Substitutions in a minibinder against a Pontibacter STAS/SEC14 domain-containing protein

The target is a STAS/SEC14 domain-containing protein from Pontibacter: MSSETHDFLLLTLHKEEQLLRSQWLRNVTSAEYREGVKVLKNCIVQHEIELWLTDSRLLDTILFADQQWLKREIGPLFKSSSLQRIARVLTEDVFNYIWLENIVQQIKEEHEVTVELAQFSSLEAAFDWLRME

The starting binder is an 80-residue minibinder: MSELDKYLEKLEELVKELGIDMEDFEKFKEMLYEFGDLTKEQIVKYAVIFIYFMLNGKFLFKLNDEEAKKIAKKVRKQLE

Predicted starting complex, target first:
Amino acid sequence: MSSETHDFLLLTLHKEEQLLRSQWLRNVTSAEYREGVKVLKNCIVQHEIELWLTDSRLLDTILFADQQWLKREIGPLFKSSSLQRIARVLTEDVFNYIWLENIVQQIKEEHEVTVELAQFSSLEAAFDWLRME
Amino acid sequence: MSELDKYLEKLEELVKELGIDMEDFEKFKEMLYEFGDLTKEQIVKYAVIFIYFMLNGKFLFKLNDEEAKKIAKKVRKQLE
């Protein structure tokens, strides 16, 4: 994995749980978003992550073109990785909620998917869900 | 007129009846137009999520919410 530092994205590994917490630290450009997603994807593969919390509370709704790029970039990960659950944390913005539901639906149509994804307005709820047996 | 246009016209009647802010409904429509080729079931799903949020001020959790089921019933009936 590259050790390049990004001022817009923080990763925390809980290796005993195979859990990745990622946190977007500010709003980002399309280039920064795509770079960050690639870093996350590499981390998930390298560390065989099973549980992924993505804290997107400081991230605005991304452009539709970036939503379609995200589908193509992350979609294969839903099929061919160790991921079991993804929790996304966002502010209470229903439009930001719905675009990801649309992307996940498109991924499910293109791949056989066993990963569960849920969206939350609090970190506590997200962690509780990820750790639920 | 596209299938999406027809569904959104019918849905507007329900949204008005429920007292939901029409500026928010316009944003919802714009988003669905941008998504493109949606099935009826996808439109119902997103409408339920939208309406639930507008009525409750919180996200719908995906599992067996009884209010969400009632909203889905109303939406499906509206789109018949």

All structures and binding effects described here are computed predictions, not measurements.

The first variant changes the binder's glutamate 34 to aspartate, in helix 2, where the glutamate rests against target Phe64. When you make this substitution, predicted affinity falls. Asp34 still touches Phe64, so the contacts don't explain the drop, though aspartate's poorer fit in helices may contribute.

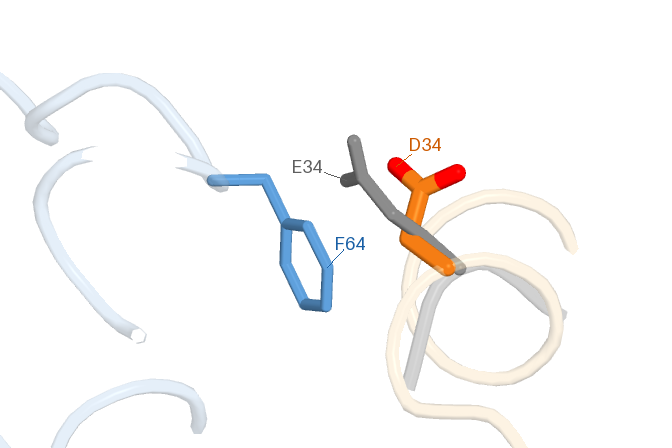
Glutamate 34 to aspartate beside target Phe64, with the old side chain gray, the new one orange and the target blue. Here and below, any dashes link polar atoms that lie close in one sampled model; some don't hold up in repeat predictions, and the text doesn't count them.

The binder is next changed by lysine 27 to leucine, leucine 38 to phenylalanine and lysine 62 to glutamine. Lys27 in helix 2 lies against target Phe95; in the loops, Leu38 grazes target Asn102 and Lys62 has no steady partner. What follows for predicted binding is a large impairment. The contacts are essentially unchanged and point to no culprit.

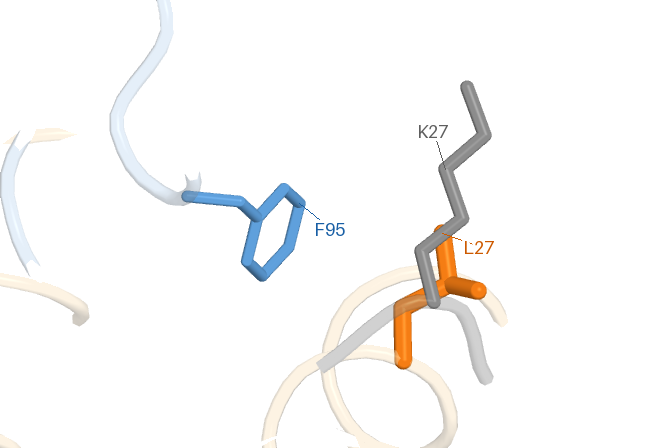
Lysine 27 to leucine, with target Phe95.

Methionine 31 to glutamine replaces a helix 2 residue lying on target Phe95 and Ile98. In simulations of the complex, this variant is predicted to bind about as favorably as the parent sequence, still the starting design, and is not kept. Gln31 retains both contacts and hydrogen bonds to the Phe95 backbone, perhaps offsetting the cost of burying a polar amide.

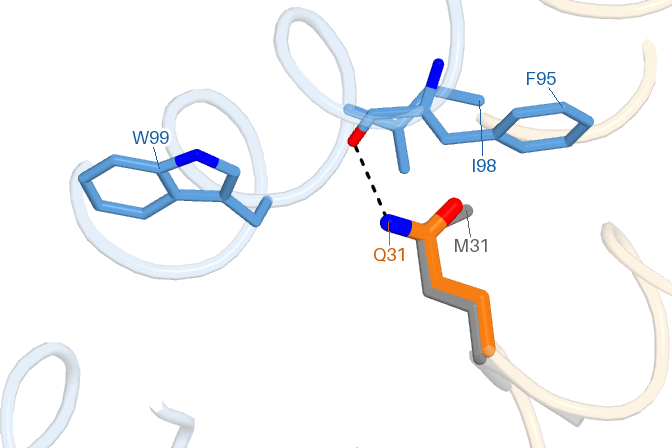
Methionine 31 to glutamine, with target Phe95, Ile98 and Trp99.

Next come lysine 27 to arginine, methionine 31 to phenylalanine and phenylalanine 59 to leucine. The first two sites share target Phe95, while the loop residue Phe59 covers target Leu90, Glu92, Asp93 and Tyr97. When you put these in, predicted affinity falls sharply. Phe31 adds target Trp99, Leu59 trades Asp93 for Val94 and a backbone hydrogen bond to Glu92, and binder Phe28 shifts from target Ile98 to Phe95. Crowding at 31 or the missing ring at 59 could be responsible.

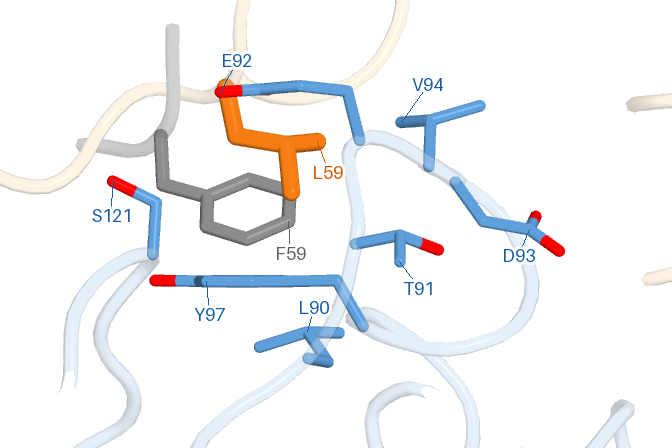
Phenylalanine 59 to leucine, with target Leu90, Glu92, Asp93, Val94 and Tyr97.

The binder is changed by tyrosine 46 to phenylalanine, in helix 3. The tyrosine contacts target Ile98, Glu101 and Asn102, hydrogen bonding to the last. What follows for predicted binding is enhancement, and this becomes the parent sequence. Phe46 keeps all three neighbors without the hydrogen bond, suggesting that the hydroxyl costs more to strip of water than its bond repays.

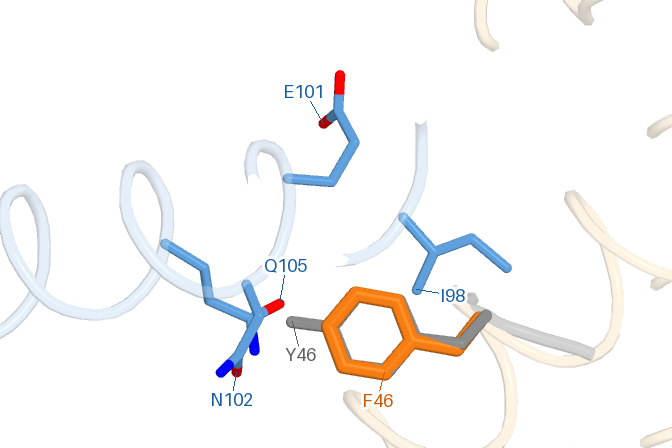
Tyrosine 46 to phenylalanine, with target Ile98, Glu101 and Asn102.

Isoleucine 49 to valine, phenylalanine 50 to alanine and phenylalanine 59 to leucine come together. In helix 3, Ile49 meets target Tyr97 and Ile98, and Phe50 meets Phe95; binder Phe59 also touches Tyr97. This variant is predicted to bind far less favorably than the parent sequence. Val49 keeps its partners and Leu59 again shifts toward target Val94, but Ala50 loses Phe95. Three smaller side chains probably leave the interface underfilled.

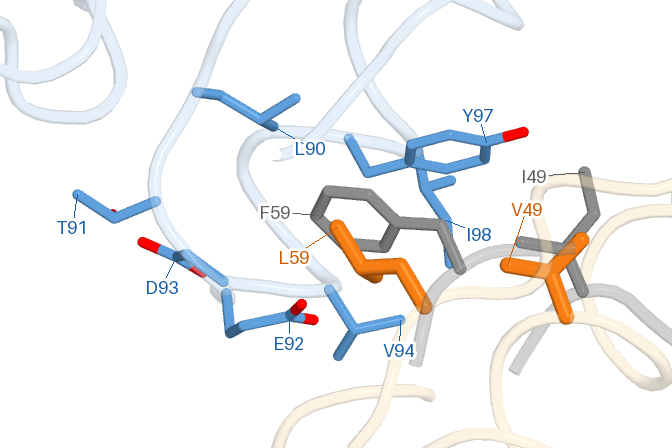
Phenylalanine 59 to leucine and isoleucine 49 to valine, with target Glu92, Val94, Tyr97 and Ile98.

Leucine 60 to valine alters a loop residue whose backbone hydrogen bonds to target Tyr97. When you put it in, predicted affinity roughly holds, and the parent sequence stays. Val60 makes the same bond, as seems reasonable for a contact through the main chain.

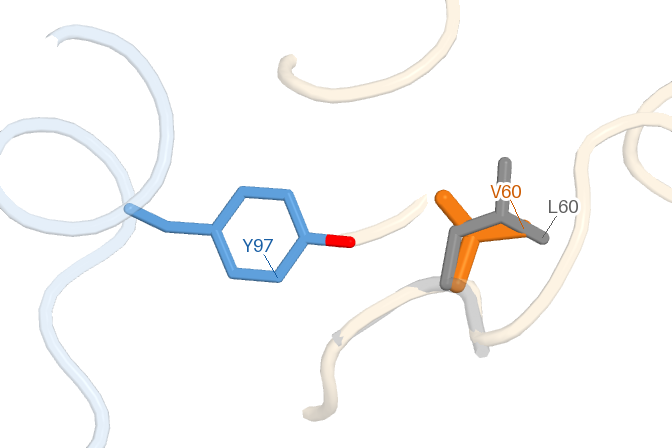
Leucine 60 to valine, with target Tyr97.

The binder is changed by phenylalanine 35 to methionine, glutamine 42 to histidine and phenylalanine 59 to lysine. Phe35 in helix 2 touches target Phe64, Ile98, Trp99 and Asn102, Gln42 in helix 3 meets target Gln105 and Glu109, and Phe59 covers the patch around target Tyr97. The predicted result is severe impairment. His42 keeps both partners, but Met35 retains only Asn102 and Lys59 only target Glu92, so lost aromatic packing is the likely cause.

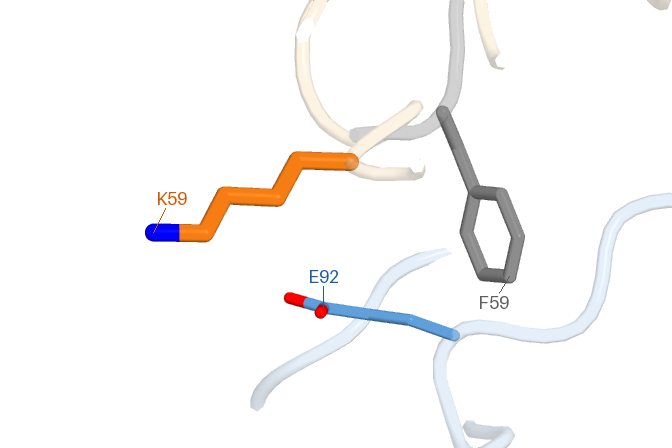
Phenylalanine 59 to lysine near target Glu92, with the old binder laid onto the new pose.

Another variant combines phenylalanine 28 to serine, phenylalanine 59 to tyrosine and leucine 60 to phenylalanine. Phe28 in helix 2 leans on target Ile98, and both loop residues contact target Tyr97. In simulations, the variant's computed binding is far less favorable than that of the parent sequence. The binder cannot be placed reliably, so its contacts offer no explanation.

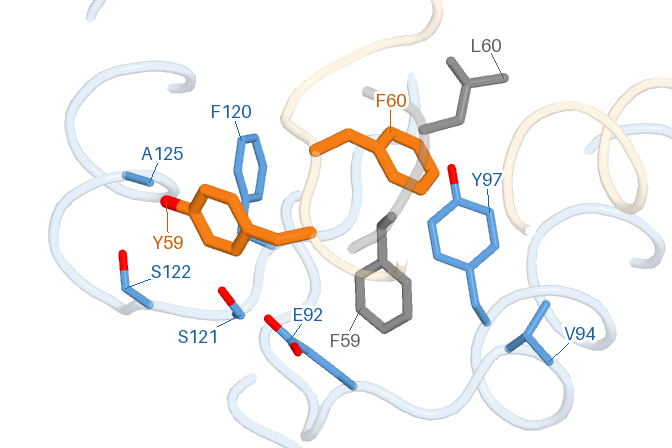
Phenylalanine 59 to tyrosine and leucine 60 to phenylalanine, with target Glu92, Tyr97 and Phe120.

Now take methionine 31 to histidine, glutamate 34 to arginine and phenylalanine 53 to methionine. Met31 touches target Phe95 and Ile98, Glu34 touches target Phe64, and Phe53 in helix 3 touches target Glu92 and Val94. When you put these in, predicted affinity drops steeply. The modelled arrangement is again too uncertain to show why.

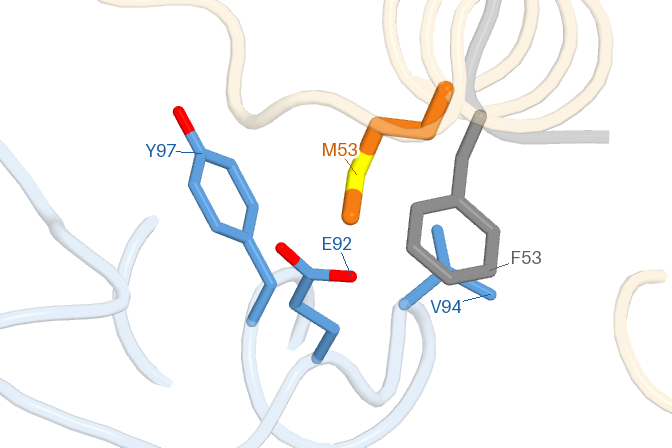
Phenylalanine 53 to methionine, with target Glu92, Val94 and Tyr97.

The binder is changed by aspartate 24 to tryptophan, phenylalanine 59 to tyrosine and leucine 60 to tryptophan. Asp24 in helix 2 only brushes target Phe95, while the other two engage target Tyr97. What follows for predicted binding is impairment. Trp24 settles on Phe95, Tyr59 swaps target Asp93 for Thr91, and Trp60 leaves Tyr97 for target Phe120. The added bulk finds contacts but may distort the loop.

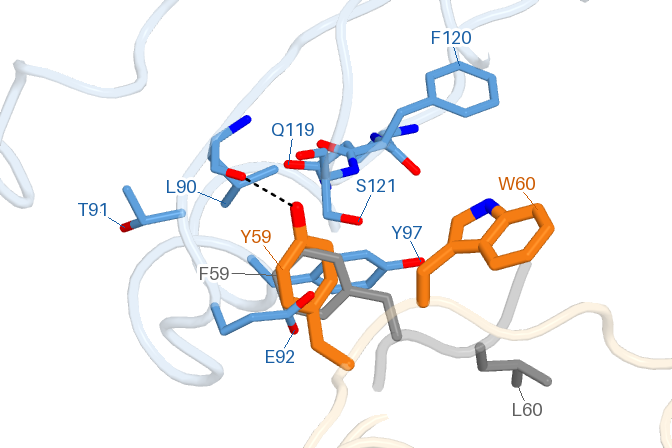
Phenylalanine 59 to tyrosine and leucine 60 to tryptophan, with target Thr91, Tyr97 and Phe120.

Lysine 27 to arginine returns, alongside tyrosine 33 to arginine and phenylalanine 61 to proline. Lys27 touches target Phe95, Tyr33 in helix 2 has no steady target contact, and the loop residue Phe61 touches target Phe120. This variant is predicted to bind more favorably than the parent sequence and replaces it. Arg27 stays on Phe95, neither Arg33 nor Pro61 holds the target, and binder Leu60 loses its backbone hydrogen bond. These contacts don't explain the gain, and no single substitution can take the credit.

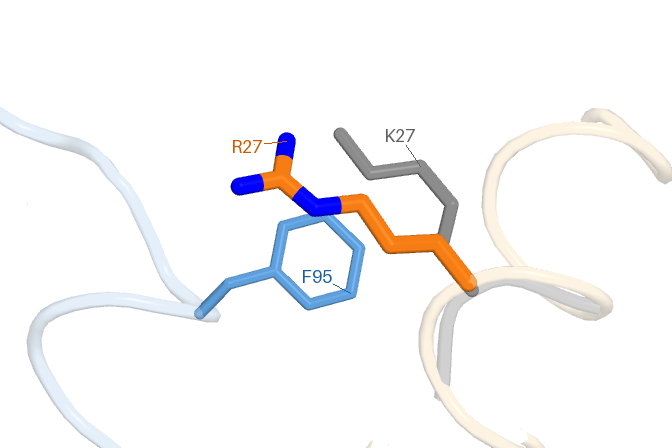
Lysine 27 to arginine, with target Phe95.

Phenylalanine 35 to leucine replaces the ring lying against target Ile98, Trp99 and Asn102. When you make this one substitution, predicted affinity falls a long way. Leu35 reaches only Asn102, although binder Met31 picks up Trp99. Hydrophobicity alone is apparently not enough here, and the site probably needs the ring's reach and flat face.

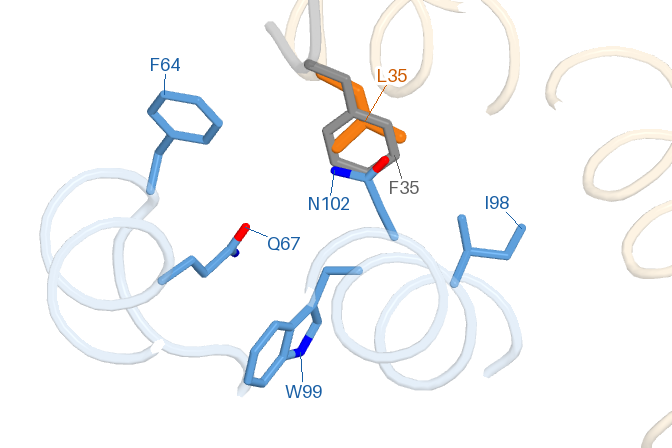
Phenylalanine 35 to leucine, with target Ile98, Trp99 and Asn102.

The binder is changed by arginine 27 to methionine, phenylalanine 46 to threonine and phenylalanine 53 to histidine. On the target, the first touches Phe95, the second Ile98, Glu101 and Asn102, and the third Glu92 and Val94. A large predicted impairment follows. Met27 keeps its partner, Thr46 hydrogen bonds to Asn102 but loses Glu101, and His53 loses Glu92. Reduced packing along helix 3 is a plausible reason.

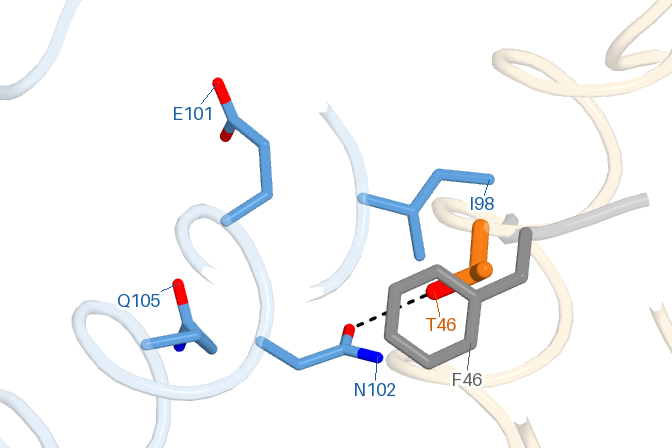
Phenylalanine 46 to threonine, with target Ile98, Glu101 and Asn102.

Glutamine 42 to glutamate, phenylalanine 46 to tyrosine and phenylalanine 53 to tyrosine all fall in helix 3. Gln42 hydrogen bonds to target Glu109, and the rings' partners include target Asn102 and Glu92, respectively. In simulations, this variant's computed binding is less favorable than that of the parent sequence. Both tyrosines add hydrogen bonds, but Glu42 puts a negative charge beside Glu109. That repulsion and the restored hydroxyl at 46 may both contribute.

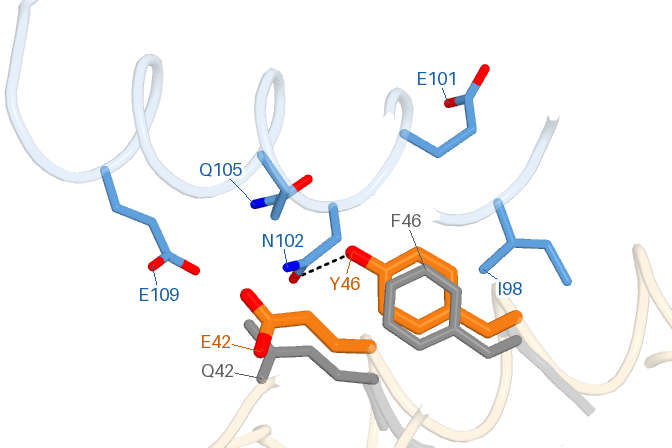
Phenylalanine 46 to tyrosine and glutamine 42 to glutamate, with target Asn102, Gln105 and Glu109.

Consider glutamate 34 to tyrosine, phenylalanine 46 to lysine and isoleucine 49 to leucine. Glu34 sits on target Phe64, and the other two share target Ile98. When you put these in, predicted affinity falls sharply. Tyr34 and Leu49 keep the old partners, while Lys46 forms a salt bridge with target Glu101 and a hydrogen bond to Gln105. These probably fail to repay losing a ring and partly burying a charge.

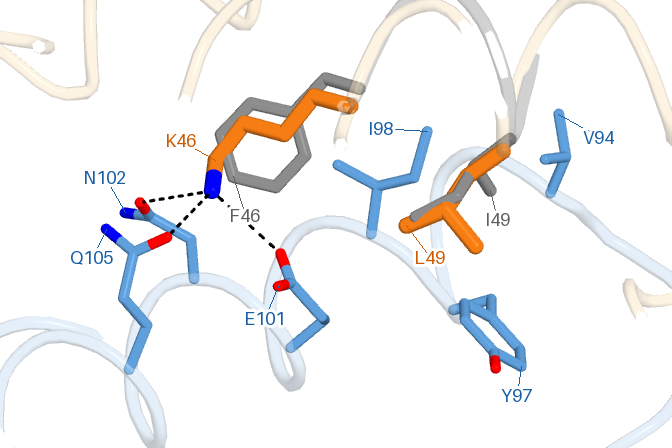
Phenylalanine 46 to lysine and isoleucine 49 to leucine, with target Tyr97, Ile98, Glu101 and Gln105.

The binder is changed by phenylalanine 50 to histidine, lysine 58 to proline and phenylalanine 59 to glycine. Phe50 meets target Phe95, the loop residue Lys58 skims target Glu92, and the patch under Phe59 now includes target Phe120. What follows for predicted binding is heavy impairment. His50 keeps Phe95 and Pro58 rests on Glu92, but Gly59 loses nearly everything, which seems the likeliest cause.

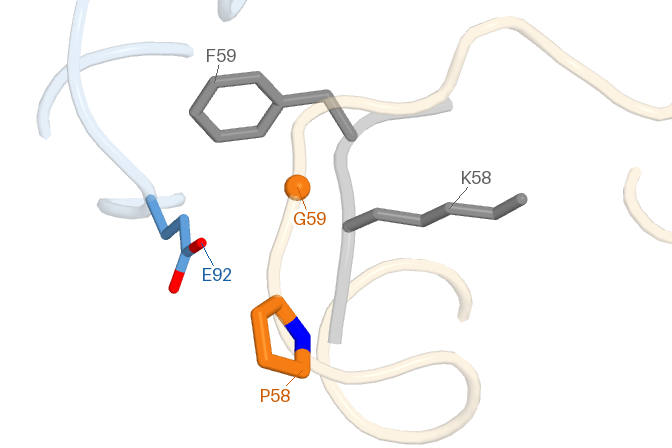
Phenylalanine 59 to glycine and lysine 58 to proline near target Glu92, with the old binder laid onto the new pose.

Glutamate 34 to methionine comes with phenylalanine 59 to arginine and leucine 60 to valine. Glu34 touches target Phe64, and Phe59 covers the patch around target Tyr97, which binder Leu60 now scarcely reaches. This variant is predicted to bind far less favorably than the parent sequence. Met34 keeps Phe64 and Val60 meets Tyr97, but Arg59 contacts only target Glu92, again suggesting that the ring is hard to replace.

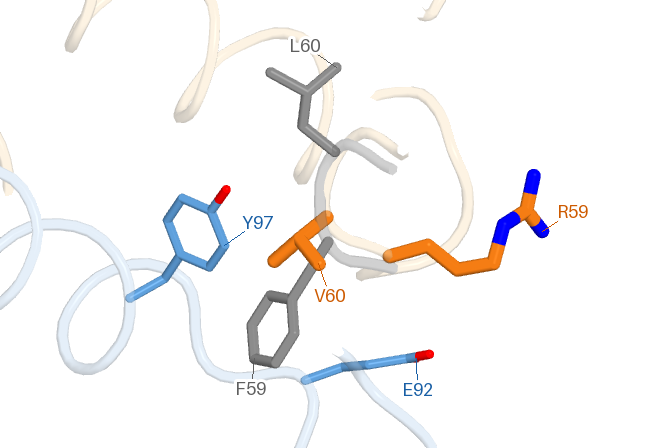
Phenylalanine 59 to arginine and leucine 60 to valine near target Glu92 and Tyr97, with the old binder laid onto the new pose.

The best design overall carries lysine 27 to arginine, tyrosine 33 to arginine, tyrosine 46 to phenylalanine and phenylalanine 61 to proline. It has a confidently modelled interface and is predicted to bind far better than the start: MSELDKYLEKLEELVKELGIDMEDFERFKEMLREFGDLTKEQIVKFAVIFIYFMLNGKFLPKLNDEEAKKIAKKVRKQLE

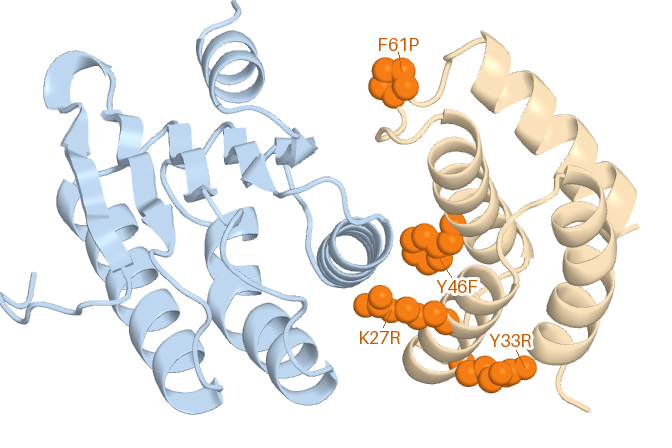
The final complex, with the target pale blue, the binder pale orange and the substituted side chains as orange spheres.

The predictions favor a broad hydrophobic face against the target helix bearing Val94, Phe95, Tyr97, Ile98, Trp99 and Asn102. Single substitutions give the clearest evidence: phenylalanine is much preferred to leucine at binder position 35, and preferred to tyrosine at 46. Binder Phe59, spanning target Leu90, Glu92, Asp93, Tyr97 and Phe120, also looks important, since every variant replacing it fares worse, though always alongside other substitutions. Binder Phe28, Met31, Ile49, Phe50 and Phe53 complete the face, with Arg27 on target Phe95, Glu34 on target Phe64 and neutral Gln42 bonded to target Glu109.

Glutamine at binder position 31 and valine at 60 appear tolerated. The predictions argue against shrinking the interface rings or replacing them with charges, shortening Glu34 to aspartate and, less certainly, placing an acid beside target Glu109. In these variants, new hydrogen bonds and salt bridges do not make up for lost aromatic packing.